Side-chain substitutions in a minibinder against NblA

The target was the phycobilisome degradation protein NblA from Oscillatoriales: MMILDAIYQFPNLTVTDIFSHIYSVGRITQRDRQFIKVALLEQDLSDEEITLIDRLVYAVRRGWLQMID

The starting design was a 93-residue minibinder: SYSMDALFFLLELIRSALKEFAKGLKDKKKEIKKLLKKVDKLDKELRKEKKAKKAAGEDVEAVDEEDVDAVAELLEGAKGYLKERKAAKKAAQ

Structure prediction before any mutation:
């Protein structure tokens, strides 16, 4: 089951789950990027969710994150 | 290595967050719009860099540390407004 399928059932829980998967695999897909963008437009971000975005900057700086189309 | 596409994605996330914060922080809307202009300016600069690299036959996904630093600075500004929005919501309860 793709993470995005589970995400549509429980939207308030999914930003953390997406980031946990991204950091565990080191890859961020087009679906991941689109979902995160939509979540930012439609939801109040928690402090925890903003901290996860900080880790994206760190991952980009370290060269750990692969952008996948 | 660094990726230009990752920086474009981070800028779009920052833009989306700042637009949302402007809705909740009416007294800070002008300041947030100034930061949005900085996001748009950096986005244009990065797109010019990518176009120049493509024309020169260089790796268009290579990024400079200075570009990552600039994006990180904009993220820190957005985080400041996140904290202000949360405080404003709590004060209204």
């Amino acid at each position: 089951m793709m993470i995005l399928d589970a995400i549509y059932q429980f939207p308030n829980l999914t930003v953390t789950d997406i980031f946990s998967h991204i950091y565990s695999v080191g890859r961020i897909t087009q679906r991941d990027r689109q979902f995160i963008k939509v979540a930012l437009l439609e939801q109040d971000l928690s402090d925890e969710e903003i901290t996860l975005i900080d880790r994206l900057v760190y991952a980009v700086r370290r060269g750990w994150l692969q952008m996948i189309d | 290595s660094y990726s230009m596409d990752a920086l474009f994605f981070l800028l779009e996330l920052i833009r989306s967050a700042l637009k949302e914060f402007a809705k909740g922080l009416k007294d800070k809307k002008k300041e947030i719009k100034k930061l949005l202009k900085k996001v748009d300016k950096l986005d244009k600069e990065l797109r010019k860099e990518k176009k120049a690299k493509k024309a020169a036959g260089e790796d268009v996904e290579a990024v400079d540390e200075e570009d990552v630093d600039a994006v990180a600075e904009l993220l820190e500004g957005a985080k400041g407004y996140l904290k202000e929005r949360k405080a404003a919501k709590k004060a209204a309860q």

The site was a mostly helical, hydrophobic surface bordered by charges. From binder helix 1, Ala6, Phe9, Leu10 and Leu13 covered target Ile28, Ile36, Leu40, Leu56, Val57, Val60 and Met67. Binder helix 3 laid Leu75 and Leu82 against target Ile53 and Ile50, and formed salt bridges to target Asp44, Asp54 and Arg61. All structures here were computed, so every effect on binding is a prediction rather than a measurement.

Each variant was built on the best design so far, the incumbent, and compared with it. Substitutions always refer to the binder.

Tyr2Trp/Glu20Ile seemed to hurt predicted binding badly. Binder Tyr2, in a loop, had only grazed target Gly63, and Glu20 on helix 1 had only grazed target Leu41. The variant could not be placed reliably on the target, and such marginal contacts did not explain why.

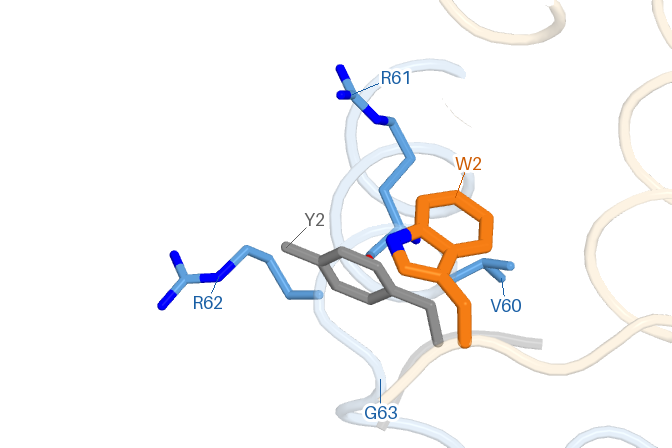
Tyr2Trp near target Val60, Arg61, Arg62 and Gly63, with the old side chain in gray, the new one in orange and target residues in blue. Only one of the repeated predictions is pictured each time, with dashes for its possible hydrogen bonds; the description keeps to bonds found in a majority of the models.

Leu75Phe/Arg85Met was predicted to come out far behind the incumbent. On helix 3, Leu75 had rested against target Ile53 and Asp54, while Arg85 had paired with target Asp44. No dependable binding mode remained. Methionine cannot form that salt bridge, and a phenyl ring offers an aspartate no hydrogen bond, but the two effects were not separated.

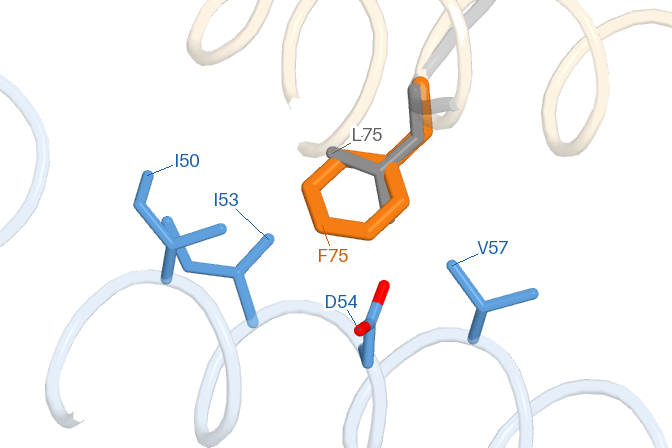
Leu75Phe overlaid on the earlier pose, with target Ile50, Ile53, Asp54 and Val57.

Modeling Glu20Val suggested poorer binding. The glutamate had skimmed target Leu41, and the valine just reached target Leu40 and Asp44. These faint contacts explained little, although valine's low helix propensity could have contributed.

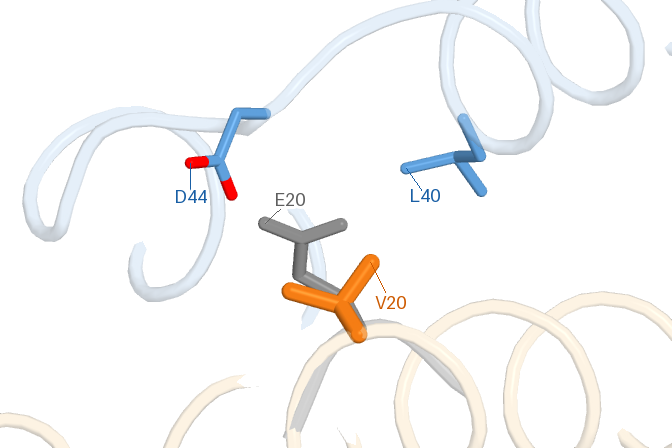
Glu20Val near target Leu40 and Asp44, with the old binder overlaid on the new pose.

With Ala6Val/Phe9Val/Glu12Ser/Ser16Leu, the binder was expected to bind far worse. Its Ala6 had sat against target Val60 and Met67, its Phe9 against target Ile28, Arg33, Ile36 and Met67, and its Glu12 in a salt bridge with target Lys37. Binder Ser16 had been peripheral. No convincing complex formed, plausibly because a broad aromatic contact and a charge pair disappeared together, though any of the four changes could have mattered.

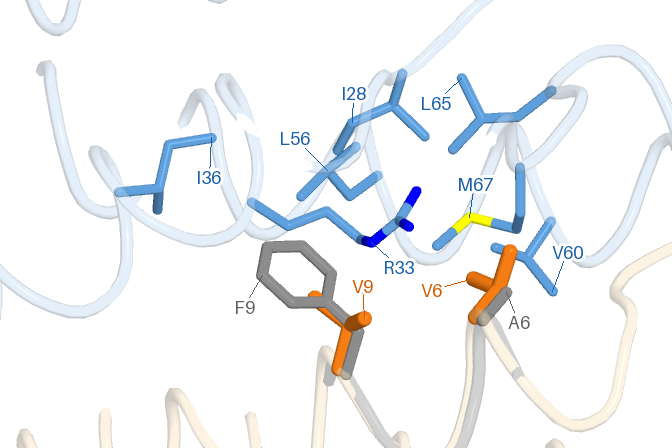
Phe9Val and Ala6Val overlaid on the earlier pose, with target Ile28, Arg33, Ile36, Val60 and Met67.

The computed affinity of Leu13Arg/Glu20Met showed a steep decline from the incumbent. Binder Leu13 had nestled among target Ile36, Lys37 and Leu40, whereas binder Glu20 lay at the rim. The variant's placement was uncertain. A positive charge among nonpolar side chains and next to a lysine was the likelier culprit, but it was not tried alone.

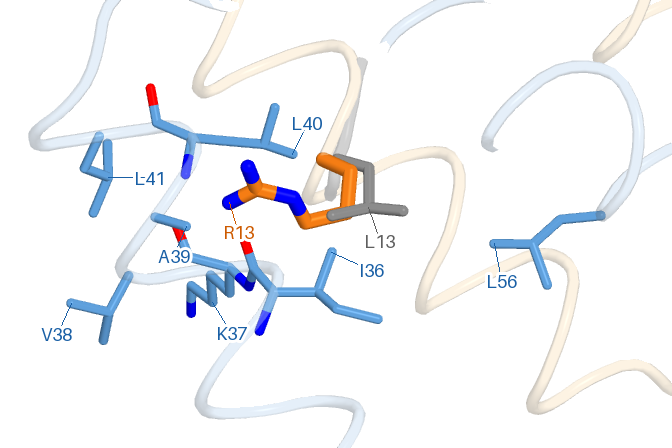
Leu13Arg overlaid on the earlier pose, with target Ile36, Lys37, Leu40 and Leu41.

In the model, Leu75Asn seemed to bind less strongly than the incumbent. The asparagine still touched target Ile53 and made a hydrogen bond to target Asp54, while binder Phe9 picked up target Lys37. The new bond apparently did not repay the loss of leucine's hydrophobic surface, since an amide must give up bonds to water on entering an interface.

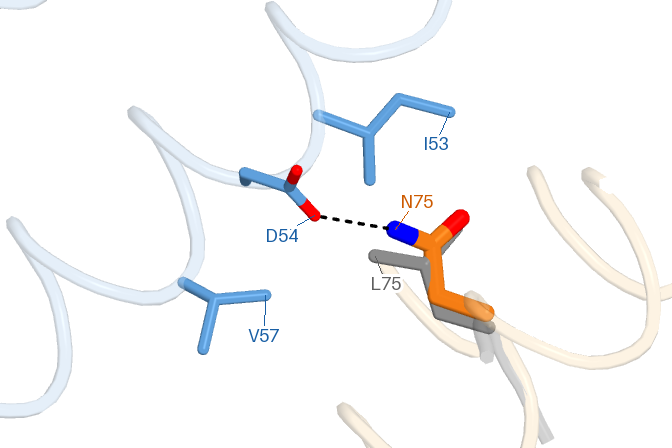
Leu75Asn beside target Ile53, Asp54 and Val57.

Arg85Tyr/Lys89Glu appeared to weaken predicted binding. Both original residues, near the end of helix 3, had formed salt bridges with target Asp44. The tyrosine found no lasting partner, and the glutamate lay against that same aspartate. Trading two attractions for a repulsion was a reasonable explanation.

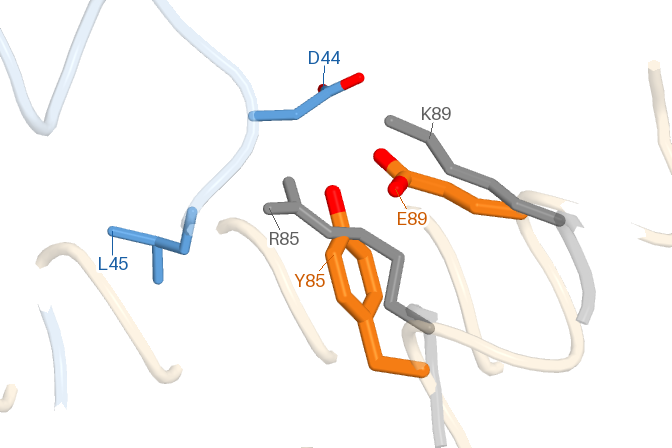
Arg85Tyr and Lys89Glu near target Asp44 and Leu45.

Lys79Met was expected to finish far behind the incumbent. The helix 3 lysine had leaned on target Ile50 and formed a salt bridge with target Asp54, and without it the binder had no trustworthy position on the target. Methionine offers a similarly long chain without the charge, which suggested that the charge mattered, perhaps especially with binder Glu76 also close to that aspartate.

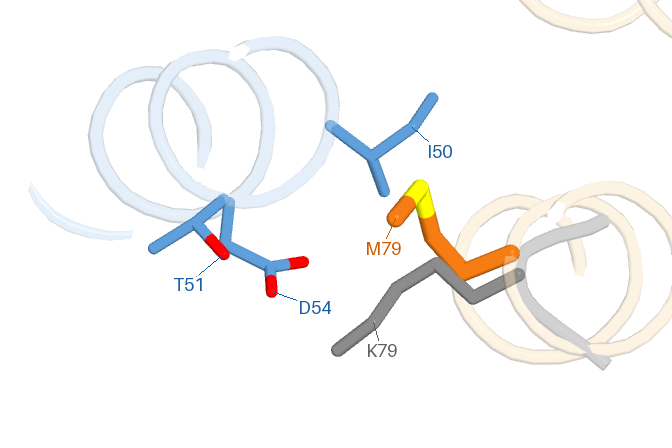
Lys79Met overlaid on the earlier pose, with target Ile50, Thr51 and Asp54.

The calculation for Ala6Trp pointed to much poorer binding. The alanine's methyl group had fitted against target Val60 and Met67, while the tryptophan variant yielded no reliable complex. There was probably too little room for an indole at this point on helix 1.

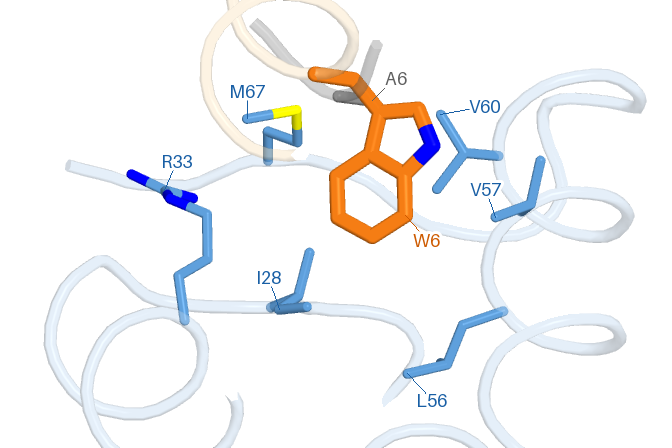
Ala6Trp among target Ile28, Leu56, Val57, Val60 and Met67.

Once Lys89His was made, the binder was predicted to bind much worse. The lysine had paired with target Asp44, and the variant had no well-defined placement. Histidine is shorter and mostly neutral, so it would replace that bridge poorly. That did not explain the size of the drop, however, because Arg85Tyr/Lys89Glu had also removed the bridge and suffered less.

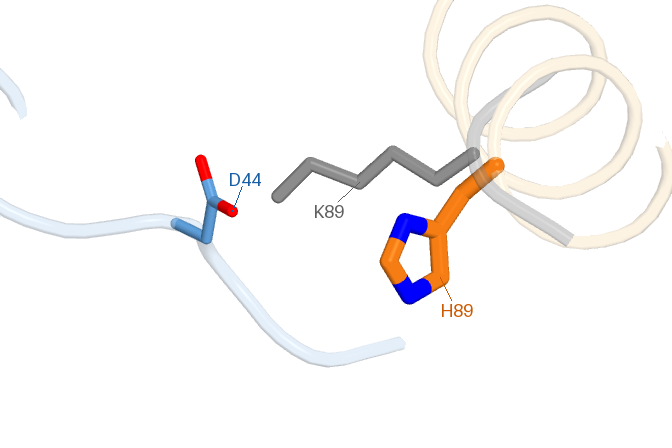
Lys89His overlaid on the earlier pose, with target Asp44.

For Ala6Leu/Glu76Arg/Arg85Tyr/Lys86Glu, predicted affinity fell sharply. With no credible complex to inspect, only the old contacts offered clues. Binder Arg76 might have relieved the repulsion from target Asp54, but the leucine added bulk facing target Val60 and Met67, and the tyrosine gave up a bridge to target Asp44. Binder position 86, formerly in light contact with target Leu45, Ser46 and Asp47, also turned negative near an aspartate.

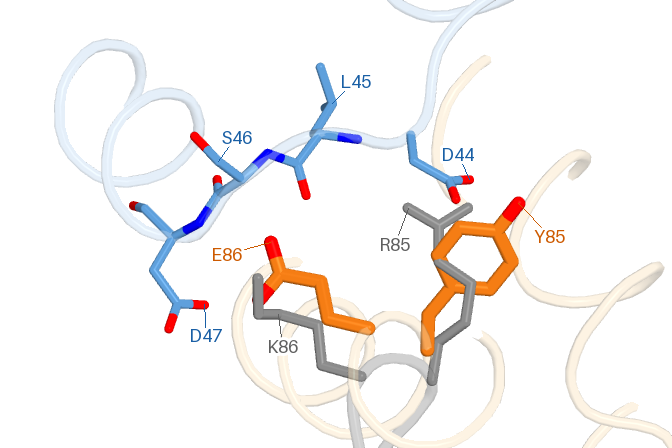
Lys86Glu and Arg85Tyr overlaid on the earlier pose, with target Asp44, Leu45, Ser46 and Asp47.

Ala6Tyr/Leu13Met seemed, by computation, to bind far less strongly than the incumbent. It put a ring where alanine had met target Val60 and Met67, and a more flexible chain where leucine had met target Ile36, Lys37 and Leu40. Its binding mode was unresolved. Crowding would fit all four larger residues tried at binder position 6, although only tryptophan was tried alone.

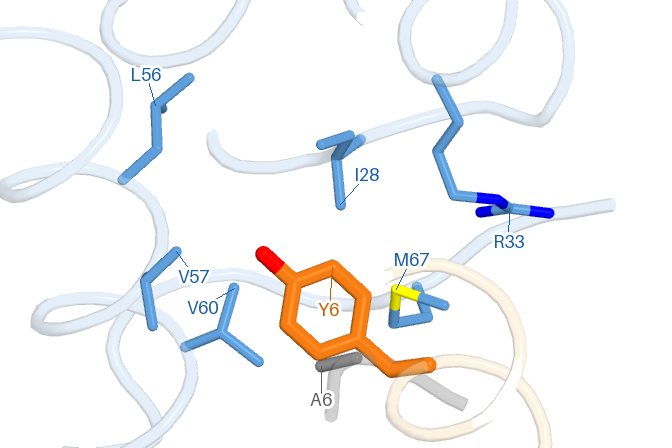
Ala6Tyr among target Ile28, Leu56, Val57, Val60 and Met67.

Leu10Trp seemed to damage predicted binding severely. The helix 1 leucine had lain against target Leu56 and Val57, and the variant found no dependable seat on the target. The much larger side chain probably did not fit this closely packed part of the interface.

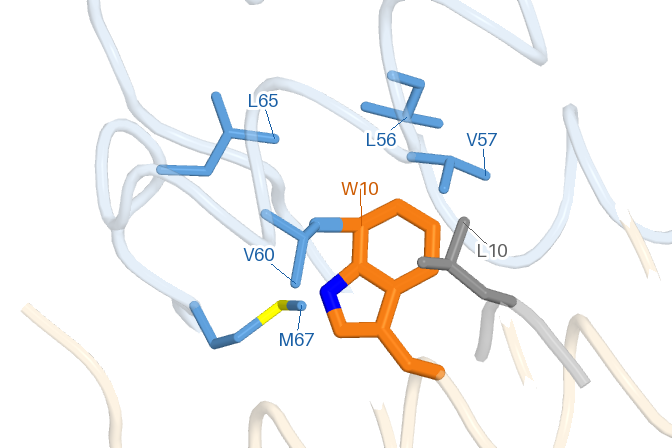
Leu10Trp near target Leu56, Val57, Val60, Leu65 and Met67.

Ala72Glu/Leu75Trp was predicted to come out ahead of the incumbent. On helix 3, Ala72 had scarcely reached target Val57 and Arg61, whereas glutamate lay along the valine and formed a salt bridge with the arginine. Binder Trp75 kept the contact with target Ile53, added target Ile50 and donated a hydrogen bond to target Asp54. Elsewhere, binder Leu10, Leu82 and Lys89 settled against target Val60, Leu45 and Asp44, respectively. Unlike asparagine, the indole supplied a hydrogen bond together with a broad nonpolar face, which probably suited this mixed patch. The gain nevertheless belonged to the pair, and both were carried forward.

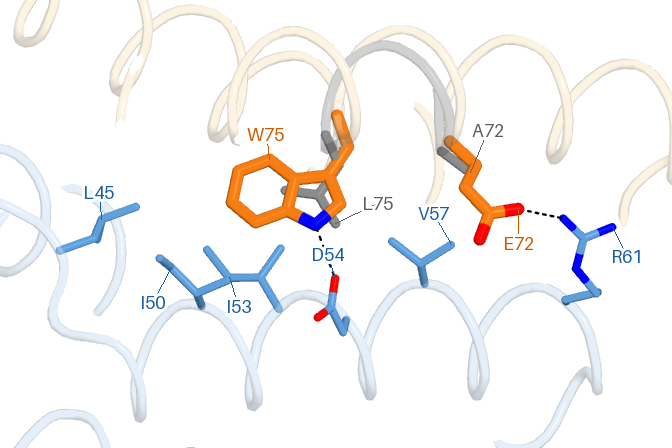
Leu75Trp and Ala72Glu beside target Ile50, Ile53, Asp54, Val57 and Arg61.

Modeling Glu72Ile/Trp75Tyr suggested far poorer binding than the new incumbent's, with no reliable arrangement of the two chains. Isoleucine could not keep the salt bridge to target Arg61. Tyrosine has a smaller ring and a differently placed donor, so it may have been unable to cover target Ile50 and Ile53 while bonding to target Asp54. Either change could have been responsible.

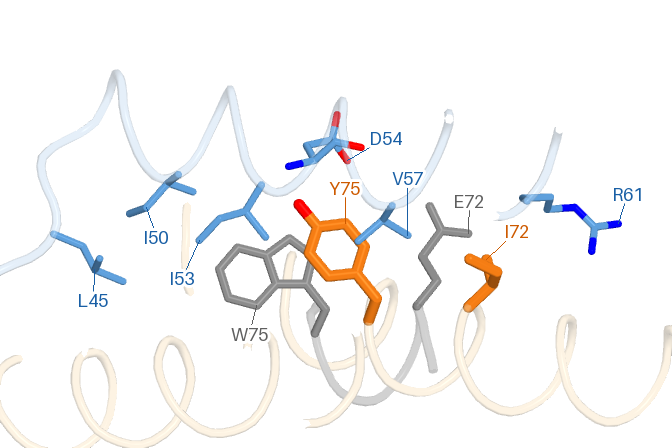
Trp75Tyr and Glu72Ile beside target Ile50, Ile53, Asp54, Val57 and Arg61.

With Ser3Asn/Asp5Trp/Phe9Trp/Glu20Lys, all on helix 1, the binder was expected to bind better, and this variant became the incumbent. Position 3 had no lasting contact before or after. Binder Trp5 kept target Met67 and added target Val60. Binder Trp9 retained target Ile28, Arg33 and Ile36, exchanging target Lys37 and Leu56 for Val60. Binder Lys20 rested on target Leu41 and paired with target Asp44. The binder also shifted, bringing its Ser16 against target Lys37 and Leu40, with a hydrogen bond to the lysine's backbone, while its Ala6 left target Val60 and Met67 and its Leu10 left target Leu56. Wider aromatic coverage was a plausible benefit, but no substitution was isolated.

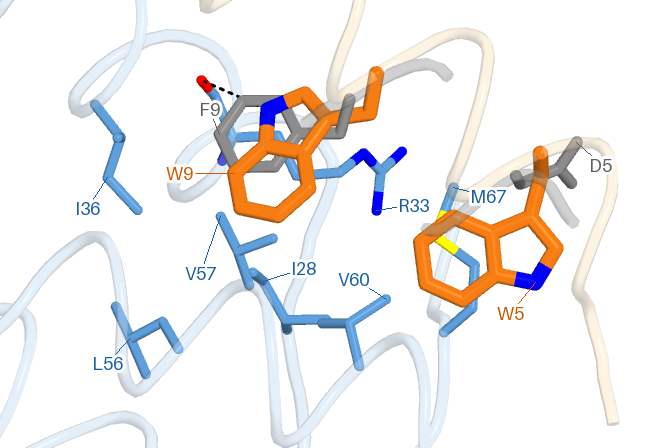
Phe9Trp and Asp5Trp among target Ile28, Arg33, Ile36, Val60 and Met67.

For Tyr2Leu/Lys20Tyr/Lys23Ile/Lys86Arg, computed affinity dropped far below the incumbent's. Binder Leu2 reached target Arg61, where the tyrosine had lacked a partner, and binder Arg86 kept a hydrogen bond to the backbone of target Leu45 while adding a salt bridge to target Asp47. However, binder Tyr20 and Ile23 gave up bridges to target Asp44 and Glu42 for little or no contact. Binder Leu13 and Ser16 also lost target Lys37, although helix 1 gained contacts with target Val60 and Met67. The losses apparently outweighed the gains, but the blame could not be assigned to one substitution.

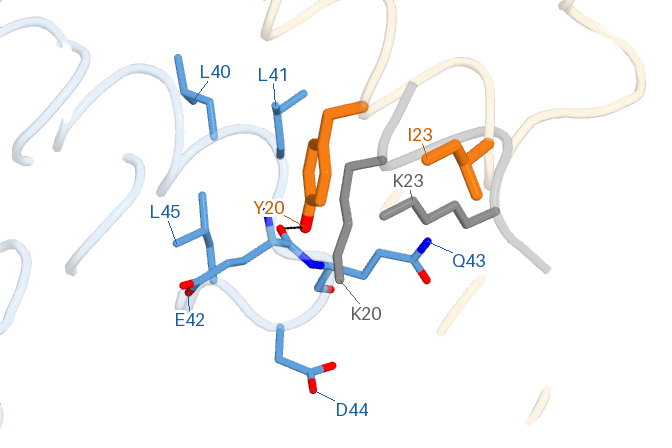
Lys20Tyr and Lys23Ile near target Leu40, Leu41, Glu42, Gln43, Asp44 and Leu45.

Lys20Glu seemed, in the model, to bind more strongly than the incumbent, and it was kept. Restoring the original glutamate preserved the contact with target Leu41 but removed the bridge to target Asp44. Binder Trp5 gained target Ile68, and binder Ala6 and Trp9 gained target Met67. Meanwhile, binder Trp9 and Leu13 lost target Ile36, and binder Ser16 lost its hydrogen bond. The local contacts did not explain the improvement, though helix 1 may have seated better at its far end. The result did suggest that the earlier four-way gain had not depended on the lysine.

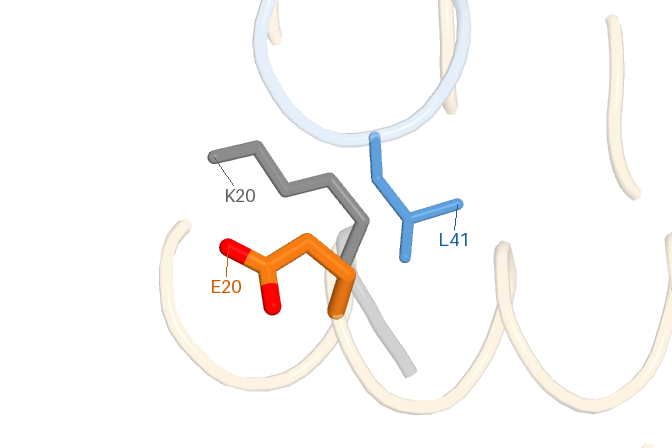
Lys20Glu beside target Leu41, with the old binder overlaid on the new pose.

The best design overall carried Ser3Asn/Asp5Trp/Phe9Trp/Ala72Glu/Leu75Trp. It was predicted to bind far better than the start, with a confidently modeled interface.

Its sequence was: SYNMWALFWLLELIRSALKEFAKGLKDKKKEIKKLLKKVDKLDKELRKEKKAKKAAGEDVEAVDEEDVDAVEELWEGAKGYLKERKAAKKAAQ

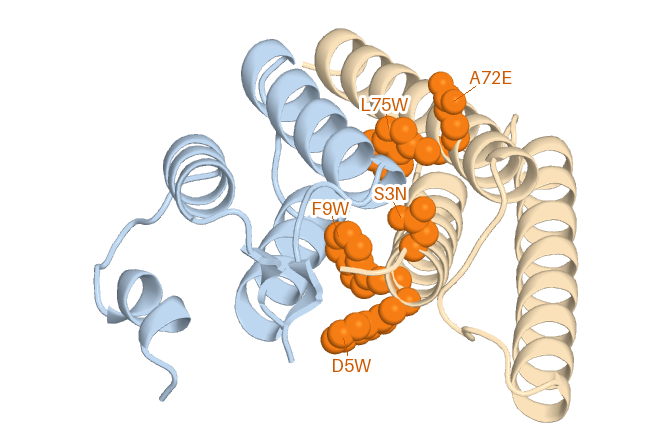
The final complex, with the target in pale blue, the binder in pale orange and side chains that differ from the start as orange spheres.

On binder helix 1, the predictions favored tryptophans at positions 5 and 9, which together covered target Ile28, Arg33, Val60, Met67 and Ile68, though they were only introduced as part of a group. Around them, the favored residues were a small Ala6 against target Met67, Leu10 against target Val57 and Val60, and Leu13 against target Lys37 and Leu40. At the rim, glutamate did better than valine or lysine at binder position 20.

On binder helix 3, the predictions favored Glu72 facing target Arg61 together with Trp75, which covered target Leu40, Ile53 and Val57 while hydrogen bonding to target Asp54. They also favored keeping binder Lys79 paired with that aspartate, and retaining binder Arg85 and Lys89, even though their bridges to target Asp44 were absent from the final model. The changes to avoid, by these predictions, were extra bulk at binder positions 6 and 10, a small polar residue at 75, loss of the positive charge at 79, and probably a charge at 13.